Recognition of ribosomal protein L31 by an antibody Fv

The antibody covered a patch of eukaryotic 60S ribosomal protein L31 where helices, strands and loops meet. This surface was rich in lysine, arginine and histidine, with hydrophobic side chains scattered among them. All structures and binding outcomes here were predicted by computer, and none is an experimental result.

Target sequence: MPAQTPKTTKTGEKKKSTRQLTGVELTVHVAKLIHKVSFKQRAPRAVKEIKKLATQRFKTSDVRLEPKLNKHIWSKGIKGCPTRIRVKMQRKRNEDEDAKEKFYTLVSHVPVPTFTGLLTASSFD

Starting Fv: VH: QVQLKESGPGILQPSQTLSLTCSFSGFSLDDSALYISWIRQPSGKGLEWLAHIEDDDFKYYNPSLKSRLKISKDTSNNQVFLKITSVDTADTATYYCVQDGGEYWGQGTSVTVSS VL: DIVLTQSPGSLAVSLGQRATISCRASESVIEYGDNELHWYQQKPGQPPKLLIYRASTRASGIPDRFSGSGSRTDFTLTINPVEADDVATYYCQQDKGDIPTFGAGTKLEIK

Predicted complex (target, then binder):
């Protein structure tokens, strides 16, 4: 019997060897994500790029922004948005039985007094 | 409606400090998620990025020139400044200020370091 | 620093034909899942003008005859058809991470 990583690694003991990302807190450098984008499109583009970043990290197409985060992104009007935003991204179980995906990603605002020296913090189950 | 305009000394001597000012309008650095950058171009040659600064005062410098560069801003007057210390003839170029987040360039200011 | 190598250094193209300009990066320019590779046009006596950002997205006001393609390390700017107004030097630029760099430029002429 050749050694292999069994599909059953998702049970009990094997869970440790296949850790899944469940949360990330990071500083989103919005200026970088939306640079070269016209002023009329900055806040909407920032929302799109933040969702794309969450999808890339958690491999979910269903990404939801908490209302407080969305309000913060739009806080400088249509033409502007914050240069940096501290966010928390969390994988959540989708409670809708008919959902195409079992999980969605929730993105929330983490208010901070400064961005200097903040590092990305990851959580696993 | 976005405009950027560079100003500088035109001509200076080796070992002096080059001081450049970028004055801009049509946006506020405090309200936008963007950079203001300095880029230079010697006559007939390519483009060289020097530094940039963001509205939250993060600053970035070209590593090959870092010890000679200082970037700063005066947000209330819509100005960004660049200083280059200890200039020599290799610093002769057209200097541009650029809004990297918004695709806008100034017309450039010519600087000659004469020997 | 990421080195960008453009080819050719200069290019002569007849009006109405296709021009193709290459840019190769010394390492991947992907950041946040996008190719951070941009194209600029600089006409004589003028500042550079953004044509294409993130490899393939045209900047505001740029006609369809300019297009960009490629990924990771290998990128192409295509001008089709070439018009007289396209006489310029074309630069690629990357800004992955903190230190942007430019290619050496490709000079387009009409033959």
């Amino acid at each position: 019997m050749p050694a292999q990583t069994p599909k059953t690694t998702k049970t009990g003991e094997k869970k440790k060897s296949t850790r899944q990302l469940t949360g990330v807190e990071l500083t989103v450098h919005v200026a970088k994500l939306i640079h070269k984008v016209s002023f009329k499109q900055r806040a909407p583009r920032a929302v799109k790029e933040i969702k794309k970043l969450a999808t890339q990290r958690f491999k979910t197409s269903d990404v939801r922004l908490e209302p407080k985060l969305n309000k913060h992104i739009w806080s400088k009007g249509i033409k502007g948005c914050p240069t940096r935003i501290r966010v928390k991204m969390q994988r959540k179980r989708n409670e809708d039985e008919d959902a195409k995906e079992k999980f969605y990603t929730l993105v929330s605002h983490v208010p901070v007094p400064t961005f200097t020296g903040l590092l990305t913090a990851s959580s696993f189950d | 409606q976005v405009q950027l305009k560079e100003s500088g000394p035109g001509i200076l001597q080796p070992s002096q400090t080059l001081s450049l000012t970028c004055s801009f309008s049509g946006f506020s650095l405090d309200d936008s998620a963007l950079y203001i950058s300095w880029i230079r171009q010697p006559s007939g040659k390519g483009l060289e990025w020097l530094a940039h600064i963001e509205d939250d005062d993060f600053k970035y410098y070209n590593p090959s020139l870092k010890s000679r560069l200082k970037i700063s801003k005066d947000t209330s007057n819509n100005q960004v400044f660049l200083k280059i210390t200890s200039v020599d003839t290799a610093d002769t170029a057209t200097y541009y200020c650029v809004q990297d987040g918004g695709e806008y360039w100034g017309q450039g200011t010519s600087v000659t370091v004469s020997s | 620093d990421i080195v960008l190598t453009q080819s050719p250094g200069s290019l002569a193209v007849s009006l109405g034909q296709r021009a193709t300009i290459s840019c190769r990066a010394s390492e991947s320019v992907i950041e946040y899942g996008d190719n951070e590779l941009h194209w600029y046009q600089q006409k004589p006596g003028q500042p550079p003008k953004l044509l294409i950002y993130r490899a393939s997205t045209r900047a505001s006001g740029i006609p369809d005859r300019f297009s960009g393609s490629g990924s990771r390390t290998d990128f192409t700017l295509t001008i089709n058809p070439v018009e007289a107004d396209d006489v310029a030097t074309y630069y690629c630029q990357q800004d992955k991470g903190d230190i942007p760099t430019f290619g050496a430029g490709t000079k387009l002429e009409i033959k």

Numbering runs sequentially along each chain, without an antibody numbering scheme. Antibody residues are labelled heavy or light, and residues with neither label belong to the target. Initially, heavy CDR-H1 lay against A31, F39 and R42, heavy CDR-H2 gathered around T83 and R84, and the light chain covered K32 through K36. Each variant was built from the best design so far, the incumbent, and compared with it.

The first variant carried light D34->T in CDR-L1, where the aspartate formed a salt bridge with K52 but also lay near the like charge of E49. It underperformed in silico and gave no reliable pose. Losing the bridge may have cost more than relieving the repulsion gained.

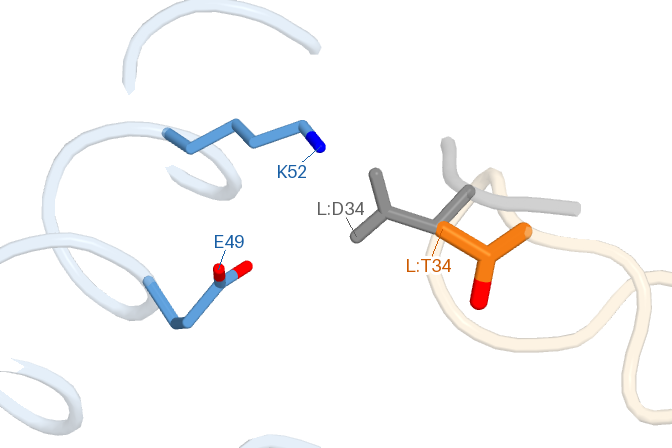
Light D34->T near target E49 and K52, with the old side chain in gray, the new one in orange and target residues in blue. Only one of the repeated predictions is pictured each time, with dashes for its possible hydrogen bonds; only those that persist from model to model count as bonds in the text.

Heavy A33->D, F58->D and Q99->Y came next. The CDR-H1 alanine packed against A31, C81 and T83 and hydrogen-bonded through its backbone to R42, the CDR-H2 phenylalanine rested on R84, and the CDR-H3 glutamine grazed F39. The modelled interface deteriorated sharply, leaving no dependable pose. Putting charges at packing positions was a plausible cause, though no mutation could be singled out.

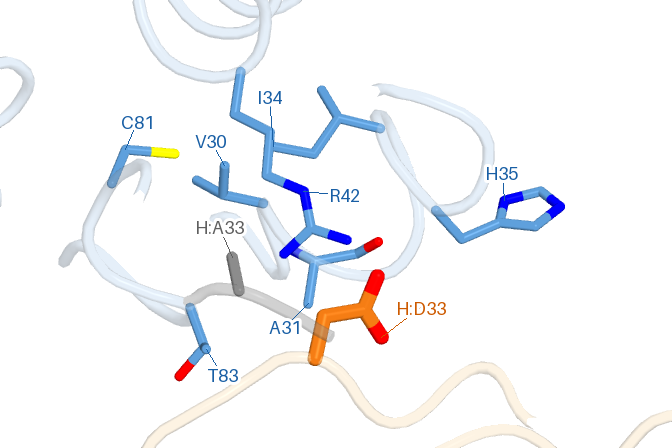
Heavy A33->D among target A31, I34, R42, C81 and T83.

Another variant combined heavy E54->L, Y60->I and G102->E. In CDR-H2, the glutamate had a hydrogen bond to H29 and a salt bridge with R84, and the tyrosine also hydrogen-bonded to R84; the CDR-H3 glycine scarcely reached K36. This combination underperformed badly in silico. Without a trustworthy pose, the contacts could not explain why.

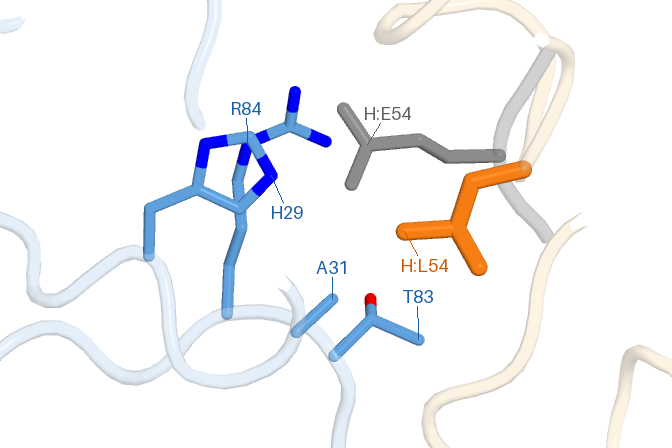
Heavy E54->L beside target H29, A31, T83 and R84.

Heavy Y60->E was then paired with light E36->F, replacing the tyrosine bonded to R84 and a CDR-L1 glutamate hydrogen-bonded to H35. The modelled interface improved greatly, and this variant became the incumbent. Light F36 packed against K32, whereas heavy E60 found no lasting partner. Elsewhere, heavy E103 gained a salt bridge with K36 and light Y32 a hydrogen bond to the H29 backbone, while light D34 left E49 and K52. An aromatic ring suits the long hydrocarbon stem of lysine, but either mutation could have driven the gain.

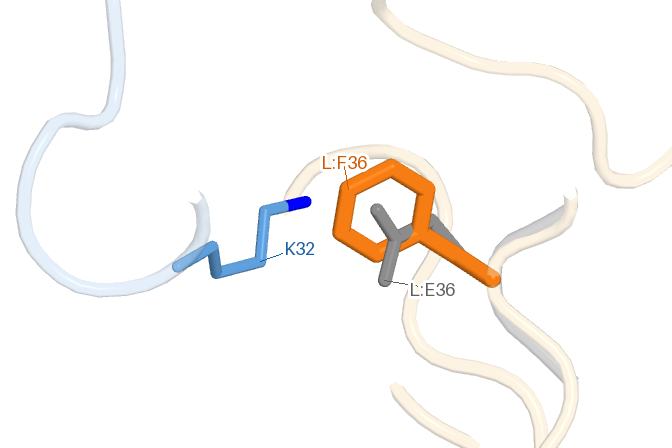
Light E36->F at target K32, with the old binder superimposed on the new pose.

Heavy E54->W was tested alone, removing a glutamate that bonded to H29, packed against T83 and R84, and paired with the R84 charge. It underperformed by a wide margin in silico, and no pose was convincing. In this background, the polar contacts may have been needed, or the indole may have lacked room.

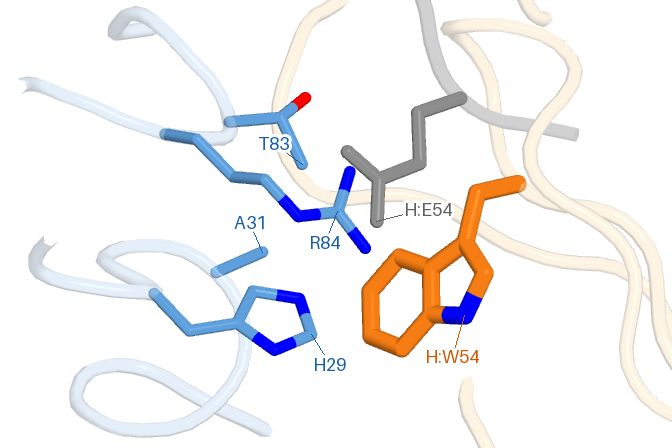
Heavy E54->W near target H29, A31, T83 and R84.

Heavy D30->E and light G97->W altered a CDR-H1 aspartate that brushed K76 and a CDR-L3 glycine whose backbone hydrogen-bonded to K32. The modelled interface deteriorated markedly. Heavy E30 only grazed K79, and light W97 kept a faint contact with K32 without the hydrogen bond. A bulky residue may have disturbed the loop geometry that glycine allowed, although its effect was not isolated.

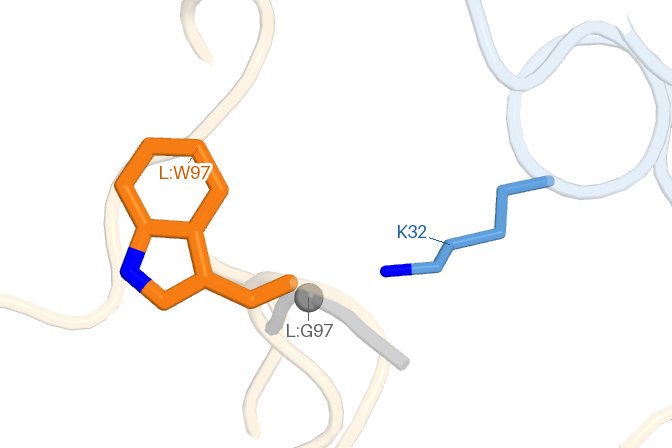
Light G97->W next to target K32.

The following variant brought together heavy A33->N, light A59->E and light D95->S. Heavy A33 still lay against A31, C81 and T83 with its backbone bonded to R42, light A59 in CDR-L2 hardly reached K36, and light D95 in CDR-L3 bonded through its backbone to K32. The variant outperformed the incumbent in silico and replaced it. Heavy N33 packed against I34 and hydrogen-bonded to R42, T83 and the C81 backbone. Light E59 formed a salt bridge with K36, and light S95 preserved the bond to K32. An amide that both donates and accepts hydrogen bonds, and an acid beside a lysine, were each plausible contributors.

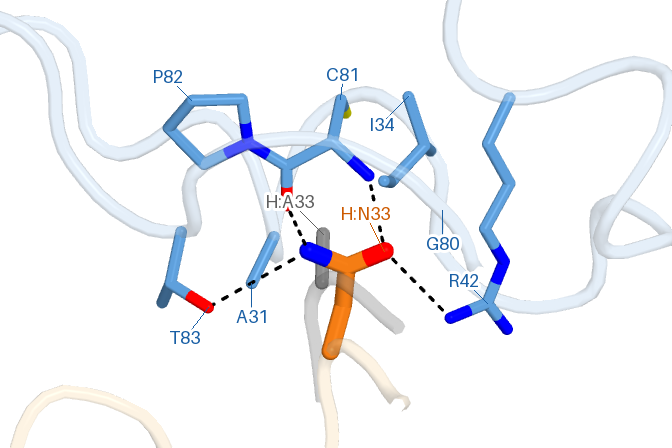
Heavy A33->N among target A31, I34, R42, C81 and T83.

Heavy F58->Y was combined with light Y32->G and G97->A. The phenylalanine packed against R84 and F115, and the glycine bonded to K32. The CDR-L1 tyrosine lay against H29, K32, L33 and L53 while hydrogen-bonding to the H29 backbone. The modelled interface deteriorated severely, with no reliable pose. Deleting such a well-connected ring was the likeliest, though unproven, cause.

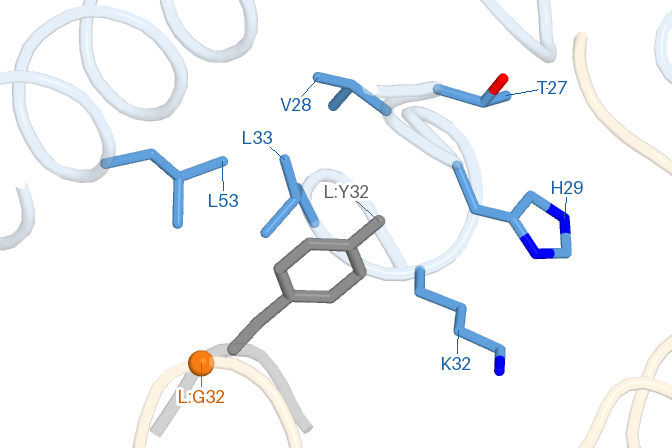
Light Y32->G near target H29, K32, L33 and L53, with the variant superimposed on the earlier pose.

Light Y32->F removed only the hydroxyl from that same tyrosine. This variant underperformed heavily in silico. The ring still packed against H29, K32, L33 and L53, but the hydrogen bond to the H29 backbone was gone. Packing alone thus appeared insufficient, and the hydroxyl probably anchored the loop.

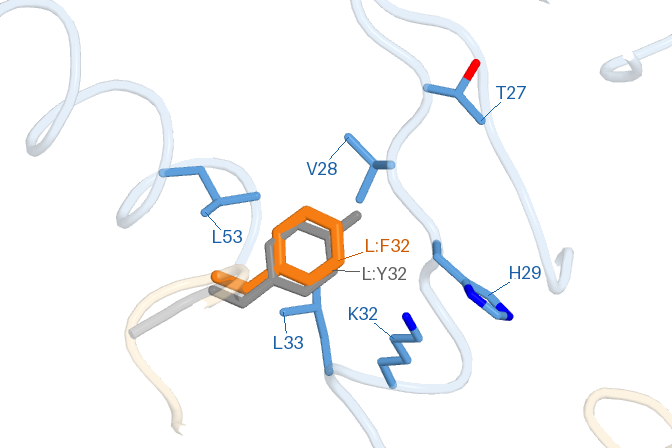
Light Y32->F against target H29, K32, L33 and L53.

Heavy F58->L and light K96->N changed the ring resting on R84 and F115 and a CDR-L3 lysine at the fringe of K32. A steep deterioration of the modelled interface followed, and the pose became uncertain. Leucine lacks a flat face to lay against arginine, which may have mattered, though the light mutation could also have contributed.

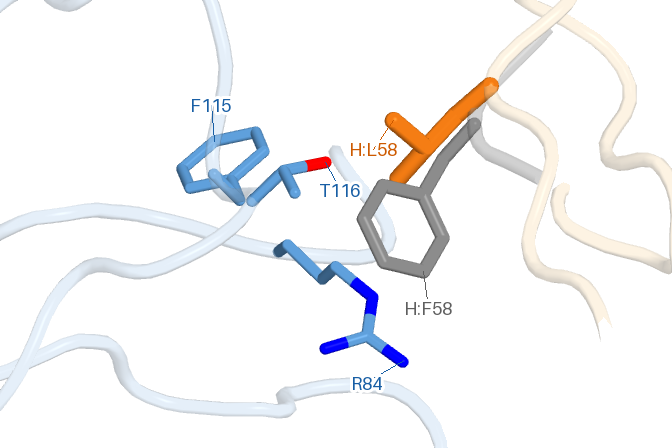
Heavy F58->L near target R84, F115 and T116, with the variant superimposed on the earlier pose.

Heavy F58->Y was next made by itself, again at the contact with R84 and F115. It performed about as well as the incumbent in silico and was not retained. Tyrosine kept the same packing, suggesting that the ring mattered and the hydroxyl added little. It also pointed to the light mutations as the trouble in the earlier variant containing it.

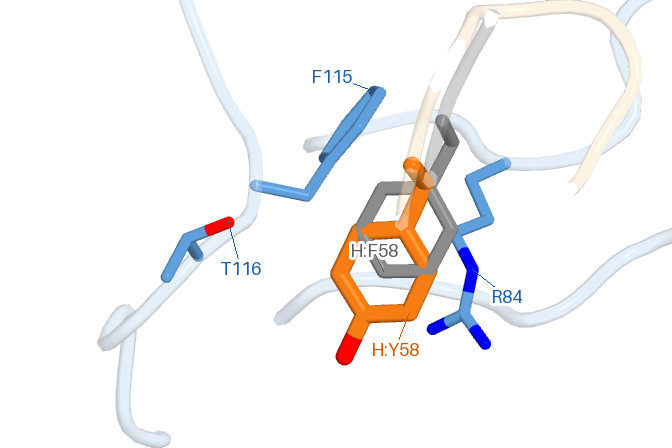
Heavy F58->Y beside target R84, F115 and T116.

Heavy E54->Y, heavy F58->Y and light Y32->W then replaced, respectively, a salt bridge partner of R84, the ring on R84 and F115, and the tyrosine bonded to the H29 backbone. The variant underperformed substantially in silico and yielded no credible pose. Since heavy Y58 was tolerated alone, suspicion fell on the other mutations; tryptophan in particular could not supply the tyrosine hydroxyl.

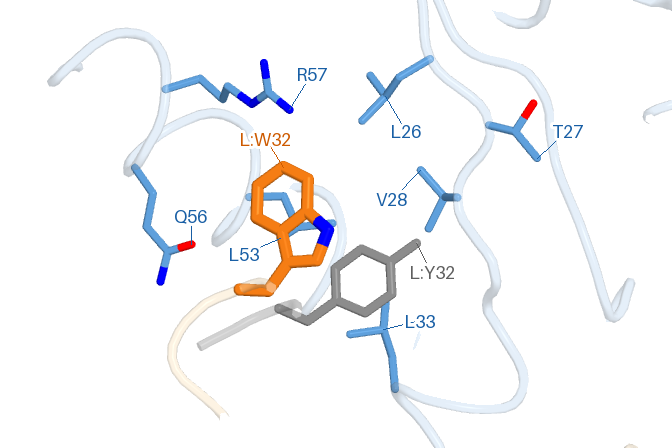
Light Y32->W near target V28, L33, L53 and Q56, with the variant superimposed on the earlier pose.

Heavy E54->W was tried on the current incumbent, in which the glutamate's only steady contact was its salt bridge with R84. The modelled interface improved, and the mutation was carried forward. Heavy W54 packed against H29, A31, T83 and R84, and the pose shifted. Heavy D31 took over salt bridging to K76 from heavy D55 and D56, while light D98 lost its bridge to R84. The same mutation had fared badly before heavy N33, light E59 and light S95 arrived. Those changes may have left the glutamate less engaged and made room for a broad ring.

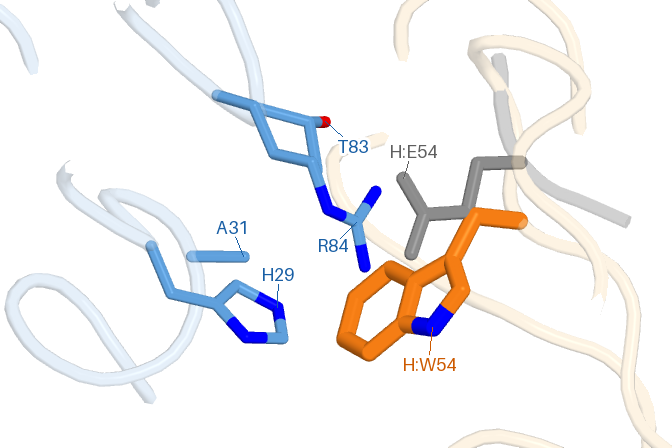
Heavy E54->W against target H29, A31, T83 and R84.

Heavy D56->H and F58->D both lay in CDR-H2, where the aspartate packed against T83 and formed a salt bridge with R84, and the phenylalanine covered R84 and F115. The modelled interface deteriorated drastically, with no dependable pose. Moving the acid along the loop apparently could not replace the original pairing of charge and ring.

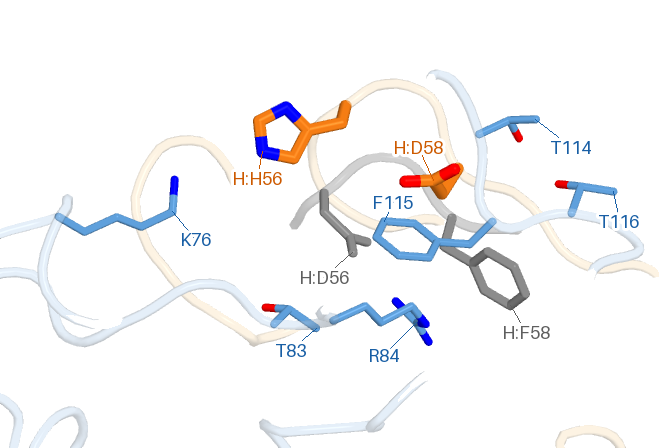
Heavy D56->H and F58->D near target K76, T83, R84 and F115, with the variant superimposed on the earlier pose.

Heavy D56->P and D100->E changed that same aspartate and a CDR-H3 aspartate marginally in contact with H35. The pair fell far below the incumbent in silico, and no reliable pose emerged. Proline cannot form the salt bridge and may have distorted the loop, though the mutations were not separated.

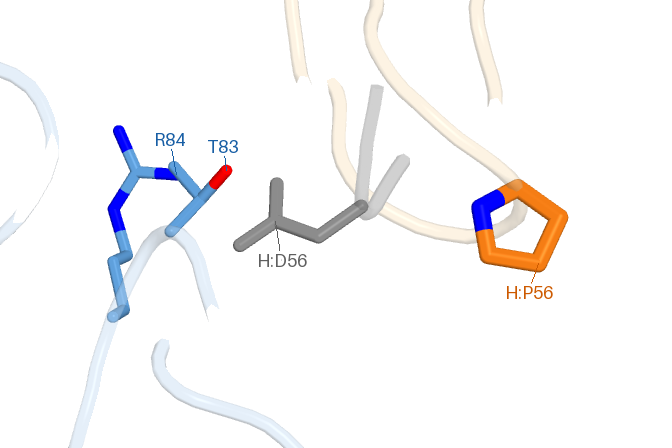
Heavy D56->P beside target T83 and R84, with the variant superimposed on the earlier pose.

Heavy N33->S, heavy W54->E and light P100->S replaced the asparagine bonded to R42, C81 and T83, the tryptophan spanning H29, A31, T83 and R84, and a CDR-L3 proline with no lasting target contact. The modelled interface deteriorated strongly. Heavy S33 kept I34 and R42 but lost C81 and T83, heavy E54 bonded to H29, T83 and R84, and light S100 remained uninvolved. The pose shifted, and heavy D31 lost K76. The restored polar contacts apparently did not offset the smaller hydrogen-bond network and the missing ring.

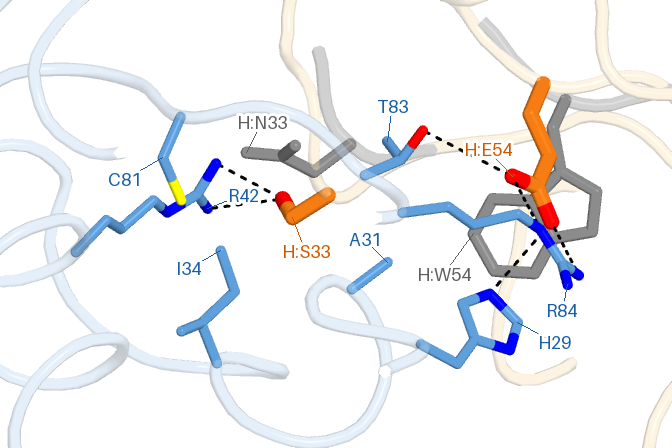
Heavy N33->S and W54->E among target H29, A31, I34, R42, C81, T83 and R84.

Light F36->S and R54->E removed the ring packed against K32 and a CDR-L2 arginine hydrogen-bonded to the K32 backbone. This variant underperformed in silico. In a shifted pose, light S36 had no steady partner and light E54 only skimmed H35. Both mutations loosened the hold on K32, which probably outweighed any benefit of extra negative charge.

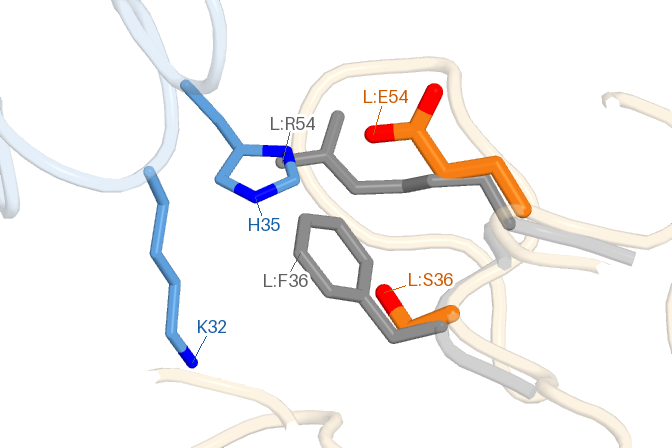
Light F36->S and R54->E near target K32 and H35.

The best design overall carried heavy A33->N, E54->W and Y60->E with light E36->F, A59->E and D95->S. It far outperformed the starting Fv in silico, and its interface was predicted with confidence.

Final Fv: VH: QVQLKESGPGILQPSQTLSLTCSFSGFSLDDSNLYISWIRQPSGKGLEWLAHIWDDDFKEYNPSLKSRLKISKDTSNNQVFLKITSVDTADTATYYCVQDGGEYWGQGTSVTVSS VL: DIVLTQSPGSLAVSLGQRATISCRASESVIEYGDNFLHWYQQKPGQPPKLLIYRASTRESGIPDRFSGSGSRTDFTLTINPVEADDVATYYCQQSKGDIPTFGAGTKLEIK

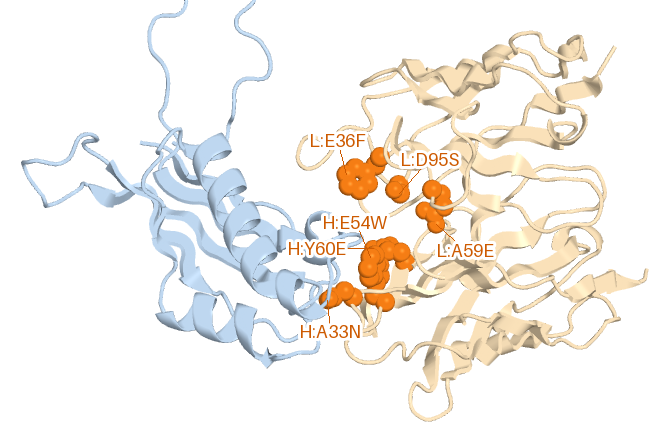
The whole final complex, with the target in pale blue, the binder in pale orange and side chains that differ from the start as orange spheres.

On the heavy chain, the predictions favored surrounding T83 and R84 with an acid at position 56, phenylalanine or tyrosine at 58, and tryptophan at 54, the last only once other mutations were in place. They also favored designs with heavy N33 linking R42, C81 and T83. On the light chain, they favored tyrosine at 32, with its hydroxyl available to the H29 backbone, and a hold on K32 through light F36, R54 and the CDR-L3 backbone. Acids accompanied the target's lysines: light E31 at K32, light E59 and heavy E103 at K36, and heavy D31 at K76. The predictions disfavored variants that removed the light Y32 hydroxyl, the heavy F58 ring or the heavy D56 charge, or that enlarged light G97, although only the hydroxyl was tested alone. Basic as this surface was, the favored designs combined well-placed acids with aromatic packing and hydrogen bonds to the target backbone.